# Reshaping a minibinder for an ankyrin repeat protein

The target is an ankyrin repeat domain-containing protein from an unclassified Pseudoalteromonas.

Target sequence: MFEFSNRDVVKAINKGNAIFLERCFLNGLSFENTTETEQWNLLHQATIFIGKIADEQLIKLLLSKGVNVNAVDVYGNAPIHYAIRNNDFTTVKLFAQAGANLDIYNNEGINPLHQSLLLIPESVDLISFLVKSGAYISESAFALSNAMGNKNVIDILEGRA

Starting binder sequence: MKKKISKEEALEILKEFIKRGYSVREAIRVLIFNYGDEENVEGLKEFLEELLKDPKKVEELLK

Predicted starting complex, target first:
Amino acid sequence: MFEFSNRDVVKAINKGNAIFLERCFLNGLSFENTTETEQWNLLHQATIFIGKIADEQLIKLLLSKGVNVNAVDVYGNAPIHYAIRNNDFTTVKLFAQAGANLDIYNNEGINPLHQSLLLIPESVDLISFLVKSGAYISESAFALSNAMGNKNVIDILEGRA
Amino acid sequence: MKKKISKEEALEILKEFIKRGYSVREAIRVLIFNYGDEENVEGLKEFLEELLKDPKKVEELLK
């Protein structure tokens, strides 16, 4: 009989083991599974590992199983906030393609575009993608970009790039 | 990443996370998720949990 623990699921996500994770889904893992304290669903868990980007095939599997790309955790973060914090452009694109809401504000008042402006160094390609995808550019995002002084970013936000 | 980290390395990661818009509590929970479970230095999880009890201590340690 195939059995698995929550720890086994986290390990599979961390290592990008989509085959094992698919077996977990076939054997009772719910696409609605979350951690108790943080309310991190499987997409949150896939994007929150420190110092690495998520495995592309694993993200596609989670999305295909119906894991909610727009779920928010107790901090108000959707999975896209964490993907952006890791500068994980491939995952951000996959989330956008899957219908991620690019305007979710977390509990600190930070939406996805604002989150991308906090990257150091800033990722011009990621910021450009978010703007071209219709992400809302708040007054605080304009102010932050001007304070940071990156002309390429400023031009993107002001429509000159 | 599942490598072992020291308490000093954990504090440097916490400092970076705060710059990226994490709250102190959120950053500590993320660190515990990543490093508090298995192959890490003895006492790291307990150290991080102690920081959750006293946010002022976090500010002092990041100076």

Every structure and every effect on binding described here is computed, not measured.

## Binder loops and the helix 2 face

Is the binder mutation D54N predicted to be harmful or helpful?

Result: Neither, apparently. Asp54 lies in a loop with no lasting target contact, and the uncharged asparagine finds none either. The starting design remains the parent, the design that each candidate is built from and compared with.

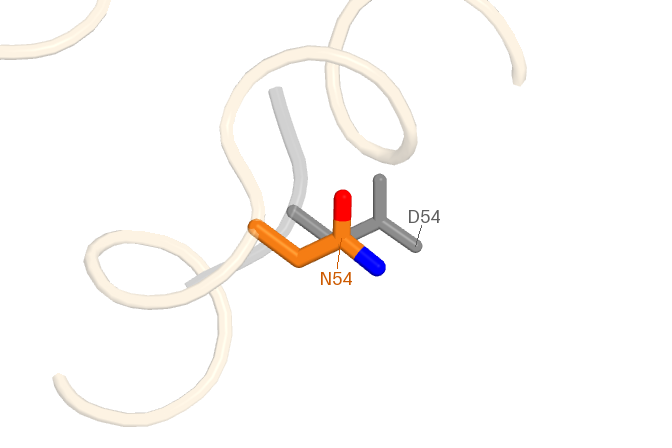
D54N, with no target residue near enough to draw; close-ups show old side chains in gray, new ones in orange and target residues in blue. Dashes in these pictures mark polar contacts in a single prediction; a bond that most other predictions lack is treated as absent in the text.

Suppose Y22N, E26Q and F33D are present. Is the candidate expected to bind more poorly?

Result: Yes, and it is dropped. In the parent, loop residue Tyr22 rests against target Arg85. On helix 2, Glu26 forms a salt bridge with that arginine, hydrogen-bonds to target Asn77 and Tyr82, and leans on target Tyr75, while Phe33 fills a largely hydrophobic patch. The candidate cannot be placed reliably. Losing the rings or the salt bridge could each contribute.

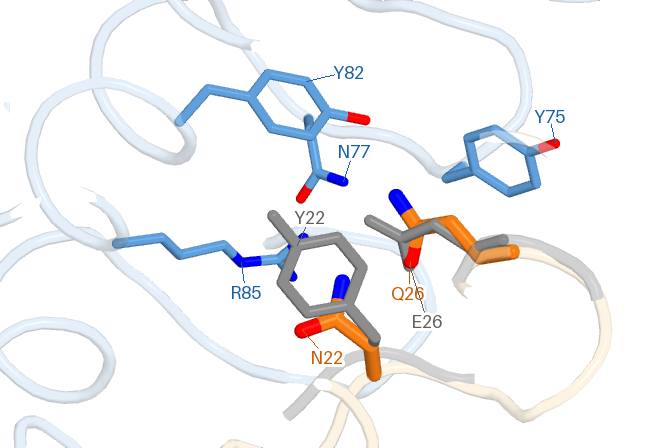
E26Q and Y22N overlaid on the parent's pose, near target Tyr75, Asn77, Tyr82 and Arg85.

Does K2G reduce the binder's predicted affinity?

Result: No, it stays about level, and the parent stands. Neither lysine nor glycine at this loop position holds on to the target. Binder Met1 gains contact with target Val10 and Asn14, while binder Arg20 loses its hydrogen bond to the backbone of target Arg85.

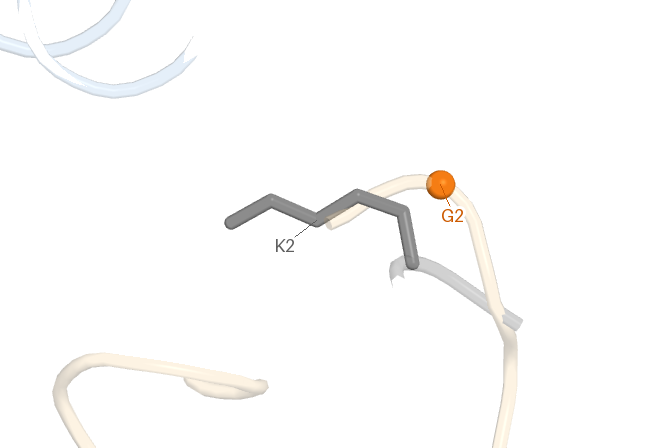
K2G, with the parent overlaid on the new pose and no target residue close enough to show.

If the parent acquires F33T, which way does modelled binding move?

Result: Sharply downward, so Phe33 stays. Its ring nestles among target Val10, Trp40, Gln45, Ile48 and Phe49, and with threonine no dependable pose emerges. A small polar side chain probably cannot cover this patch, which also fits the decline of the candidate carrying Asp33.

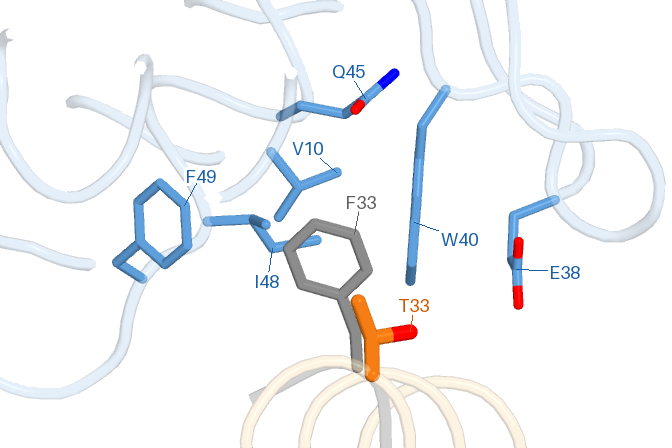
F33T overlaid on the parent's pose, among target Val10, Glu38, Trp40, Gln45, Ile48 and Phe49.

## Around target Lys11 and Ile50

Is E38D harmful or helpful in the prediction?

Result: Helpful, apparently, and this candidate becomes the parent. The binder's loop residue Glu38 forms a salt bridge with target Lys11, whereas the shorter aspartate has no stable partner. The contacts do not explain the gain, but that bridge looks dispensable.

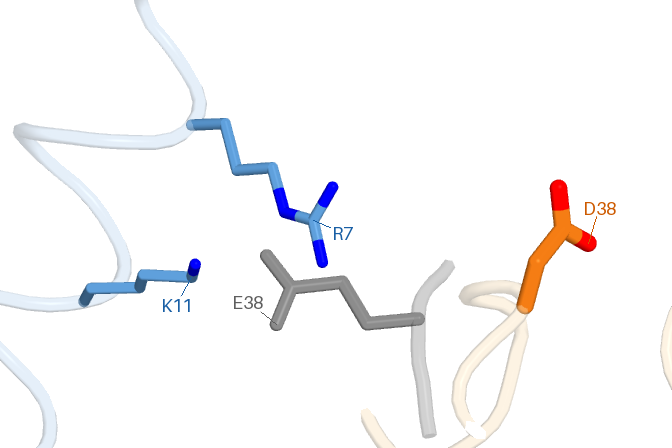
E38D beside target Arg7 and Lys11.

Suppose helix 1 carries I13L. Does the model make it a poorer binder?

Result: No, about as good as before, and the parent is kept. Both hydrophobic isomers only graze target Ile50. Elsewhere, binder Tyr22 gains contact with target Tyr82, binder Phe33 trades target Phe49 for Thr35, and binder Asn34 loses its hold on target Ile50.

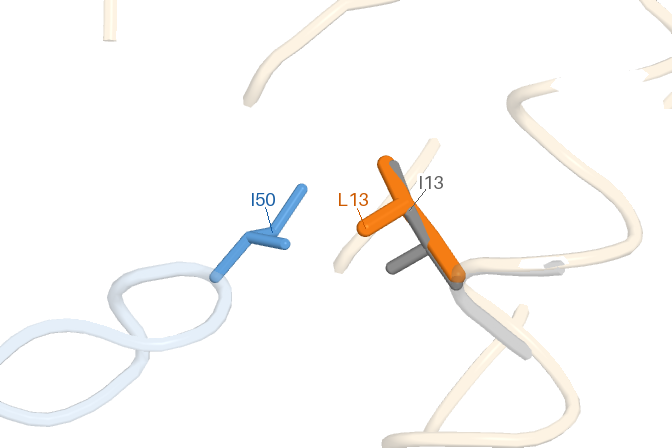
I13L near target Ile50, with the parent overlaid on the new pose.

Does E39V reduce the computed affinity?

Result: Yes, greatly, and it is discarded. Binder Glu39, in a loop, just brushes target Lys11, yet the valine candidate has no trustworthy pose. So faint a contact hardly explains the loss. Perhaps the negative charge suits this basic surface, or branched valine strains the loop.

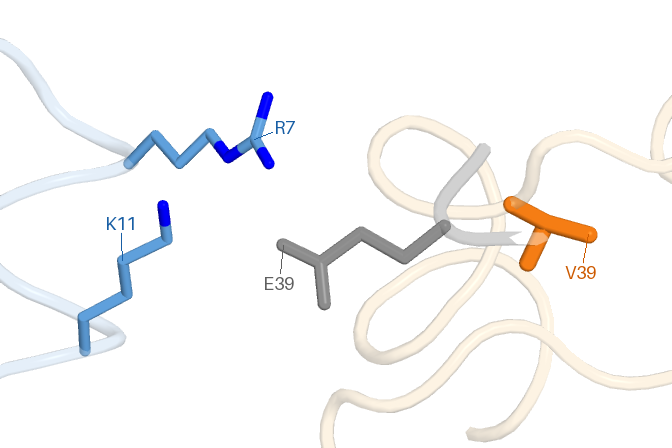
E39V near target Arg7 and Lys11.

## Around target Arg85 and Glu108

With the loop mutations G21F, S23N and D37Q, which way does predicted binding move?

Result: Probably nowhere, so none is kept. Gly21 skims target Arg85, Glu108, Ile110 and Leu118. Phe21 settles against that arginine, while binder Tyr22 leaves it for target Glu108 and Ile110, so one ring may simply replace another. Position 23 stays in light contact with target Glu108, adding Tyr75, and position 37 still only grazes target Arg7.

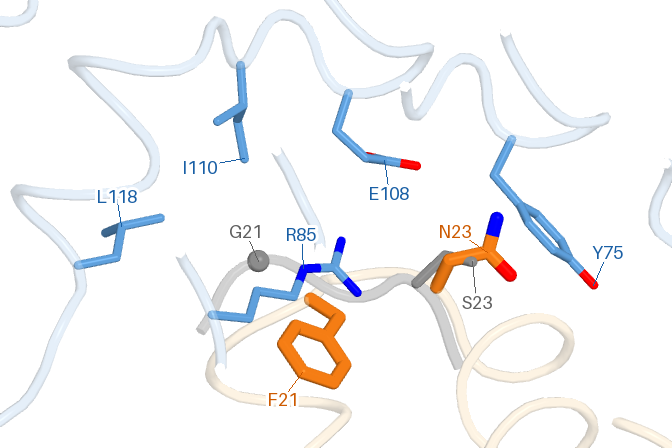
G21F and S23N near target Tyr75, Arg85, Glu108, Ile110 and Leu118.

Is S23G alone expected to be harmful or helpful?

Result: Helpful, apparently, and it joins the parent. Serine and glycine both make only glancing contact with target Glu108, so no new interaction accounts for the gain. Glycine may allow the loop before helix 2 a more comfortable shape.

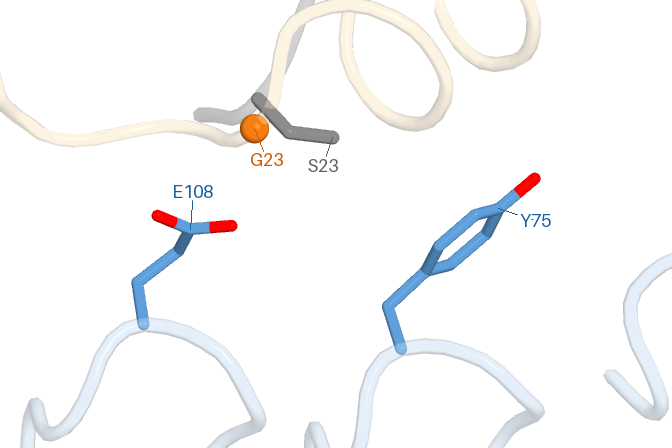
S23G near target Tyr75 and Glu108.

Suppose G21V, E26F and V30L come together. Is poorer binding predicted?

Result: Yes, far poorer, and the parent stands. Gly21 has only faint contacts, but Glu26 bonds with target Asn77 and Arg85, and Val30 on helix 2 fits against target Trp40, Ile48 and Ile50. The candidate has no reliable placement. Phenylalanine cannot supply glutamate's polar bonds and leucine may crowd the site, though no single mutation can be blamed.

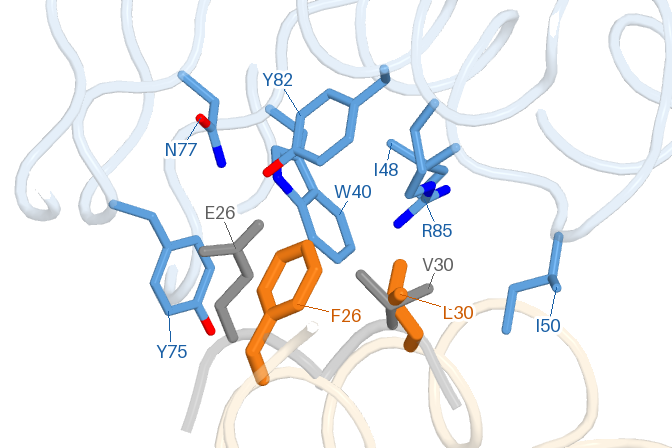
E26F and V30L near target Trp40, Ile48, Ile50, Tyr75, Asn77, Tyr82 and Arg85.

## Helix 1 and the flanks of helix 2

Do M1I, I13L and F17M reduce the modelled affinity?

Result: No, they raise it, and all three are carried forward. Terminal Met1 has no lasting contact, while Ile1 brushes target Lys15. On helix 1, Leu13 sits more firmly against target Ile50 than Ile13 does, and Met17 retains Phe17's contact with it. Binder Tyr35 loses its packing there. The nonpolar side chains may fit better as a group, since I13L alone makes little difference in an earlier parent.

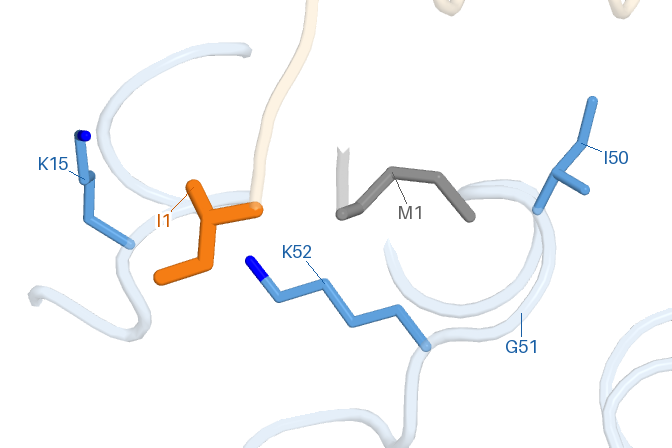
M1I near target Lys15, Ile50, Gly51 and Lys52.

If the parent takes on L31I, where does computed binding go?

Result: Downward, most likely, so Leu31 stays. Both residues make only marginal contact with target Ile50, which leaves the decline unexplained. Isoleucine branches close to the backbone and may sit less well in helix 2.

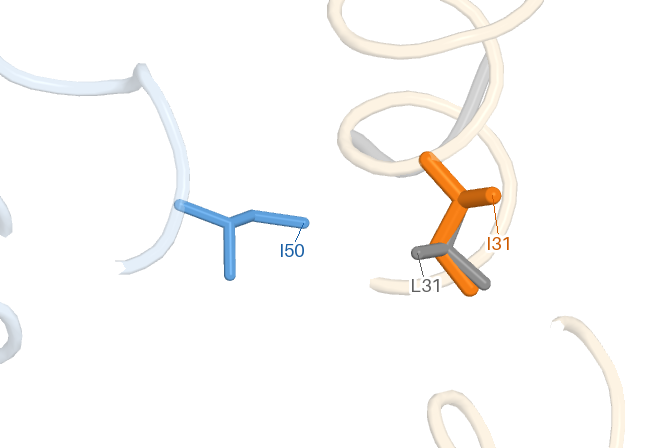
L31I beside target Ile50.

Are K19R, R20L and R29M predicted to be harmful or helpful?

Result: Helpful, apparently, and this candidate is the new parent. On helix 1, Lys19 just reaches target Leu118, whereas Arg19 hydrogen-bonds to its backbone and lies against target Ile120. Leu20 keeps Arg20's backbone hydrogen bond to target Gln115 and exchanges contact with Ile120 for target Leu118 and Leu119. On helix 2, Met29 touches target Glu38, as Arg29 does. Better coverage of the leucine-rich patch is a plausible cause, but the mutations are not tested separately.

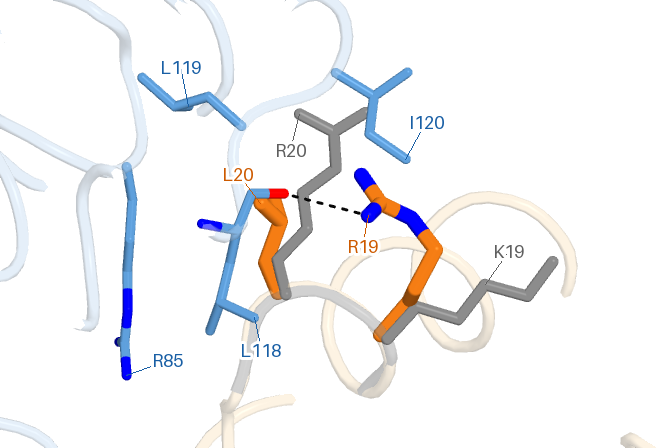
R20L and K19R near target Arg85, Leu118, Leu119 and Ile120.

Suppose R25F is present. Is the binder expected to be poorer?

Result: Yes, much poorer, and the mutation is dropped. Arg25 on helix 2 lightly touches target Thr37 and Tyr75, and Phe25 presses against that tyrosine. The closer contact does not explain the loss. Arginine's charge may matter beside this partly acidic surface.

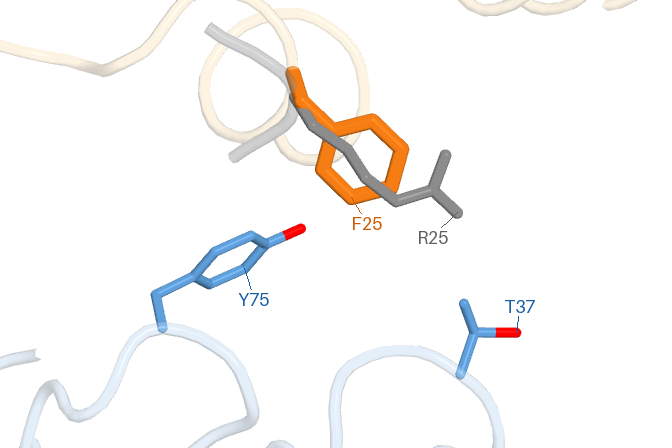
R25F near target Thr37 and Tyr75.

Does the reversal L13I reduce predicted affinity?

Result: No, it leaves it about as is, and Leu13 stays. In this parent leucine only skims target Ile50, and isoleucine sits more snugly with no clear benefit. Either side chain seems to serve.

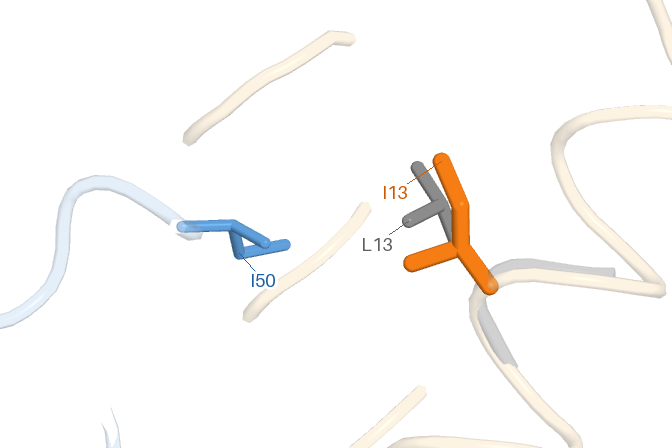
L13I beside target Ile50.

With R25M, V30A and Y35H on helix 2, which way does modelled binding move?

Result: Steeply downward, and the parent is retained. Arg25 grazes target Thr37 and Tyr75, Tyr35 grazes target Ile50, and Val30 fits against target Trp40, Ile48 and Ile50. The candidate's pose is uncertain. Alanine may leave a gap, and position 25 again loses its charge, but these effects cannot be separated.

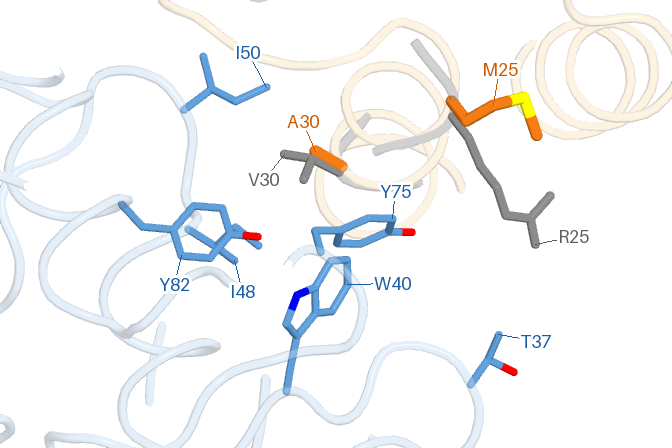
V30A and R25M overlaid on the parent's pose, near target Thr37, Trp40, Ile48, Ile50, Tyr75 and Tyr82.

## The interface as a whole

The best design carries M1I, I13L, F17M, K19R, R20L, S23G, R29M and E38D. It is predicted to bind far better than the starting design, with a confidently modelled interface.

Final binder sequence: IKKKISKEEALELLKEMIRLGYGVREAIMVLIFNYGDDENVEGLKEFLEELLKDPKKVEELLK

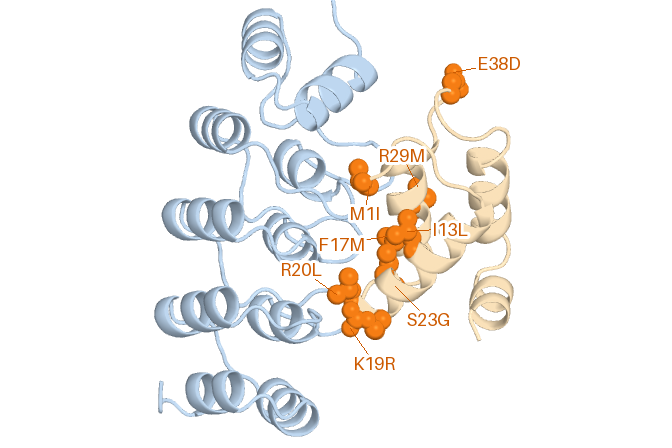
The final complex, with the target pale blue, the binder pale orange and side chains that differ from the start as orange spheres.

The predictions favor a large aromatic at binder position 33, against target Trp40, Ile48 and Phe49. Beside it, binder Val30 and Met17 give nonpolar cover to target Ile50, and binder Asn34 hydrogen-bonds to the backbone of target Ile48 and Ile50. Target Asn77, Tyr82 and Arg85 appear to want a carboxylate at binder position 26, with an aromatic such as binder Tyr22 against the arginine. Binder Arg19 and Leu20 suit target Leu118 to Ile120. Of these assignments, only Phe33 is tested by a single mutation.

At the edges, the predictions favor binder Gly23 and Asp38 and the retention of Arg25, Leu31 and Glu39, although their contacts are faint or absent. They argue against a small polar residue at 33, phenylalanine at 25, isoleucine at 31 and valine at 39, and, less certainly, against removing the charge at 26 or resizing Val30.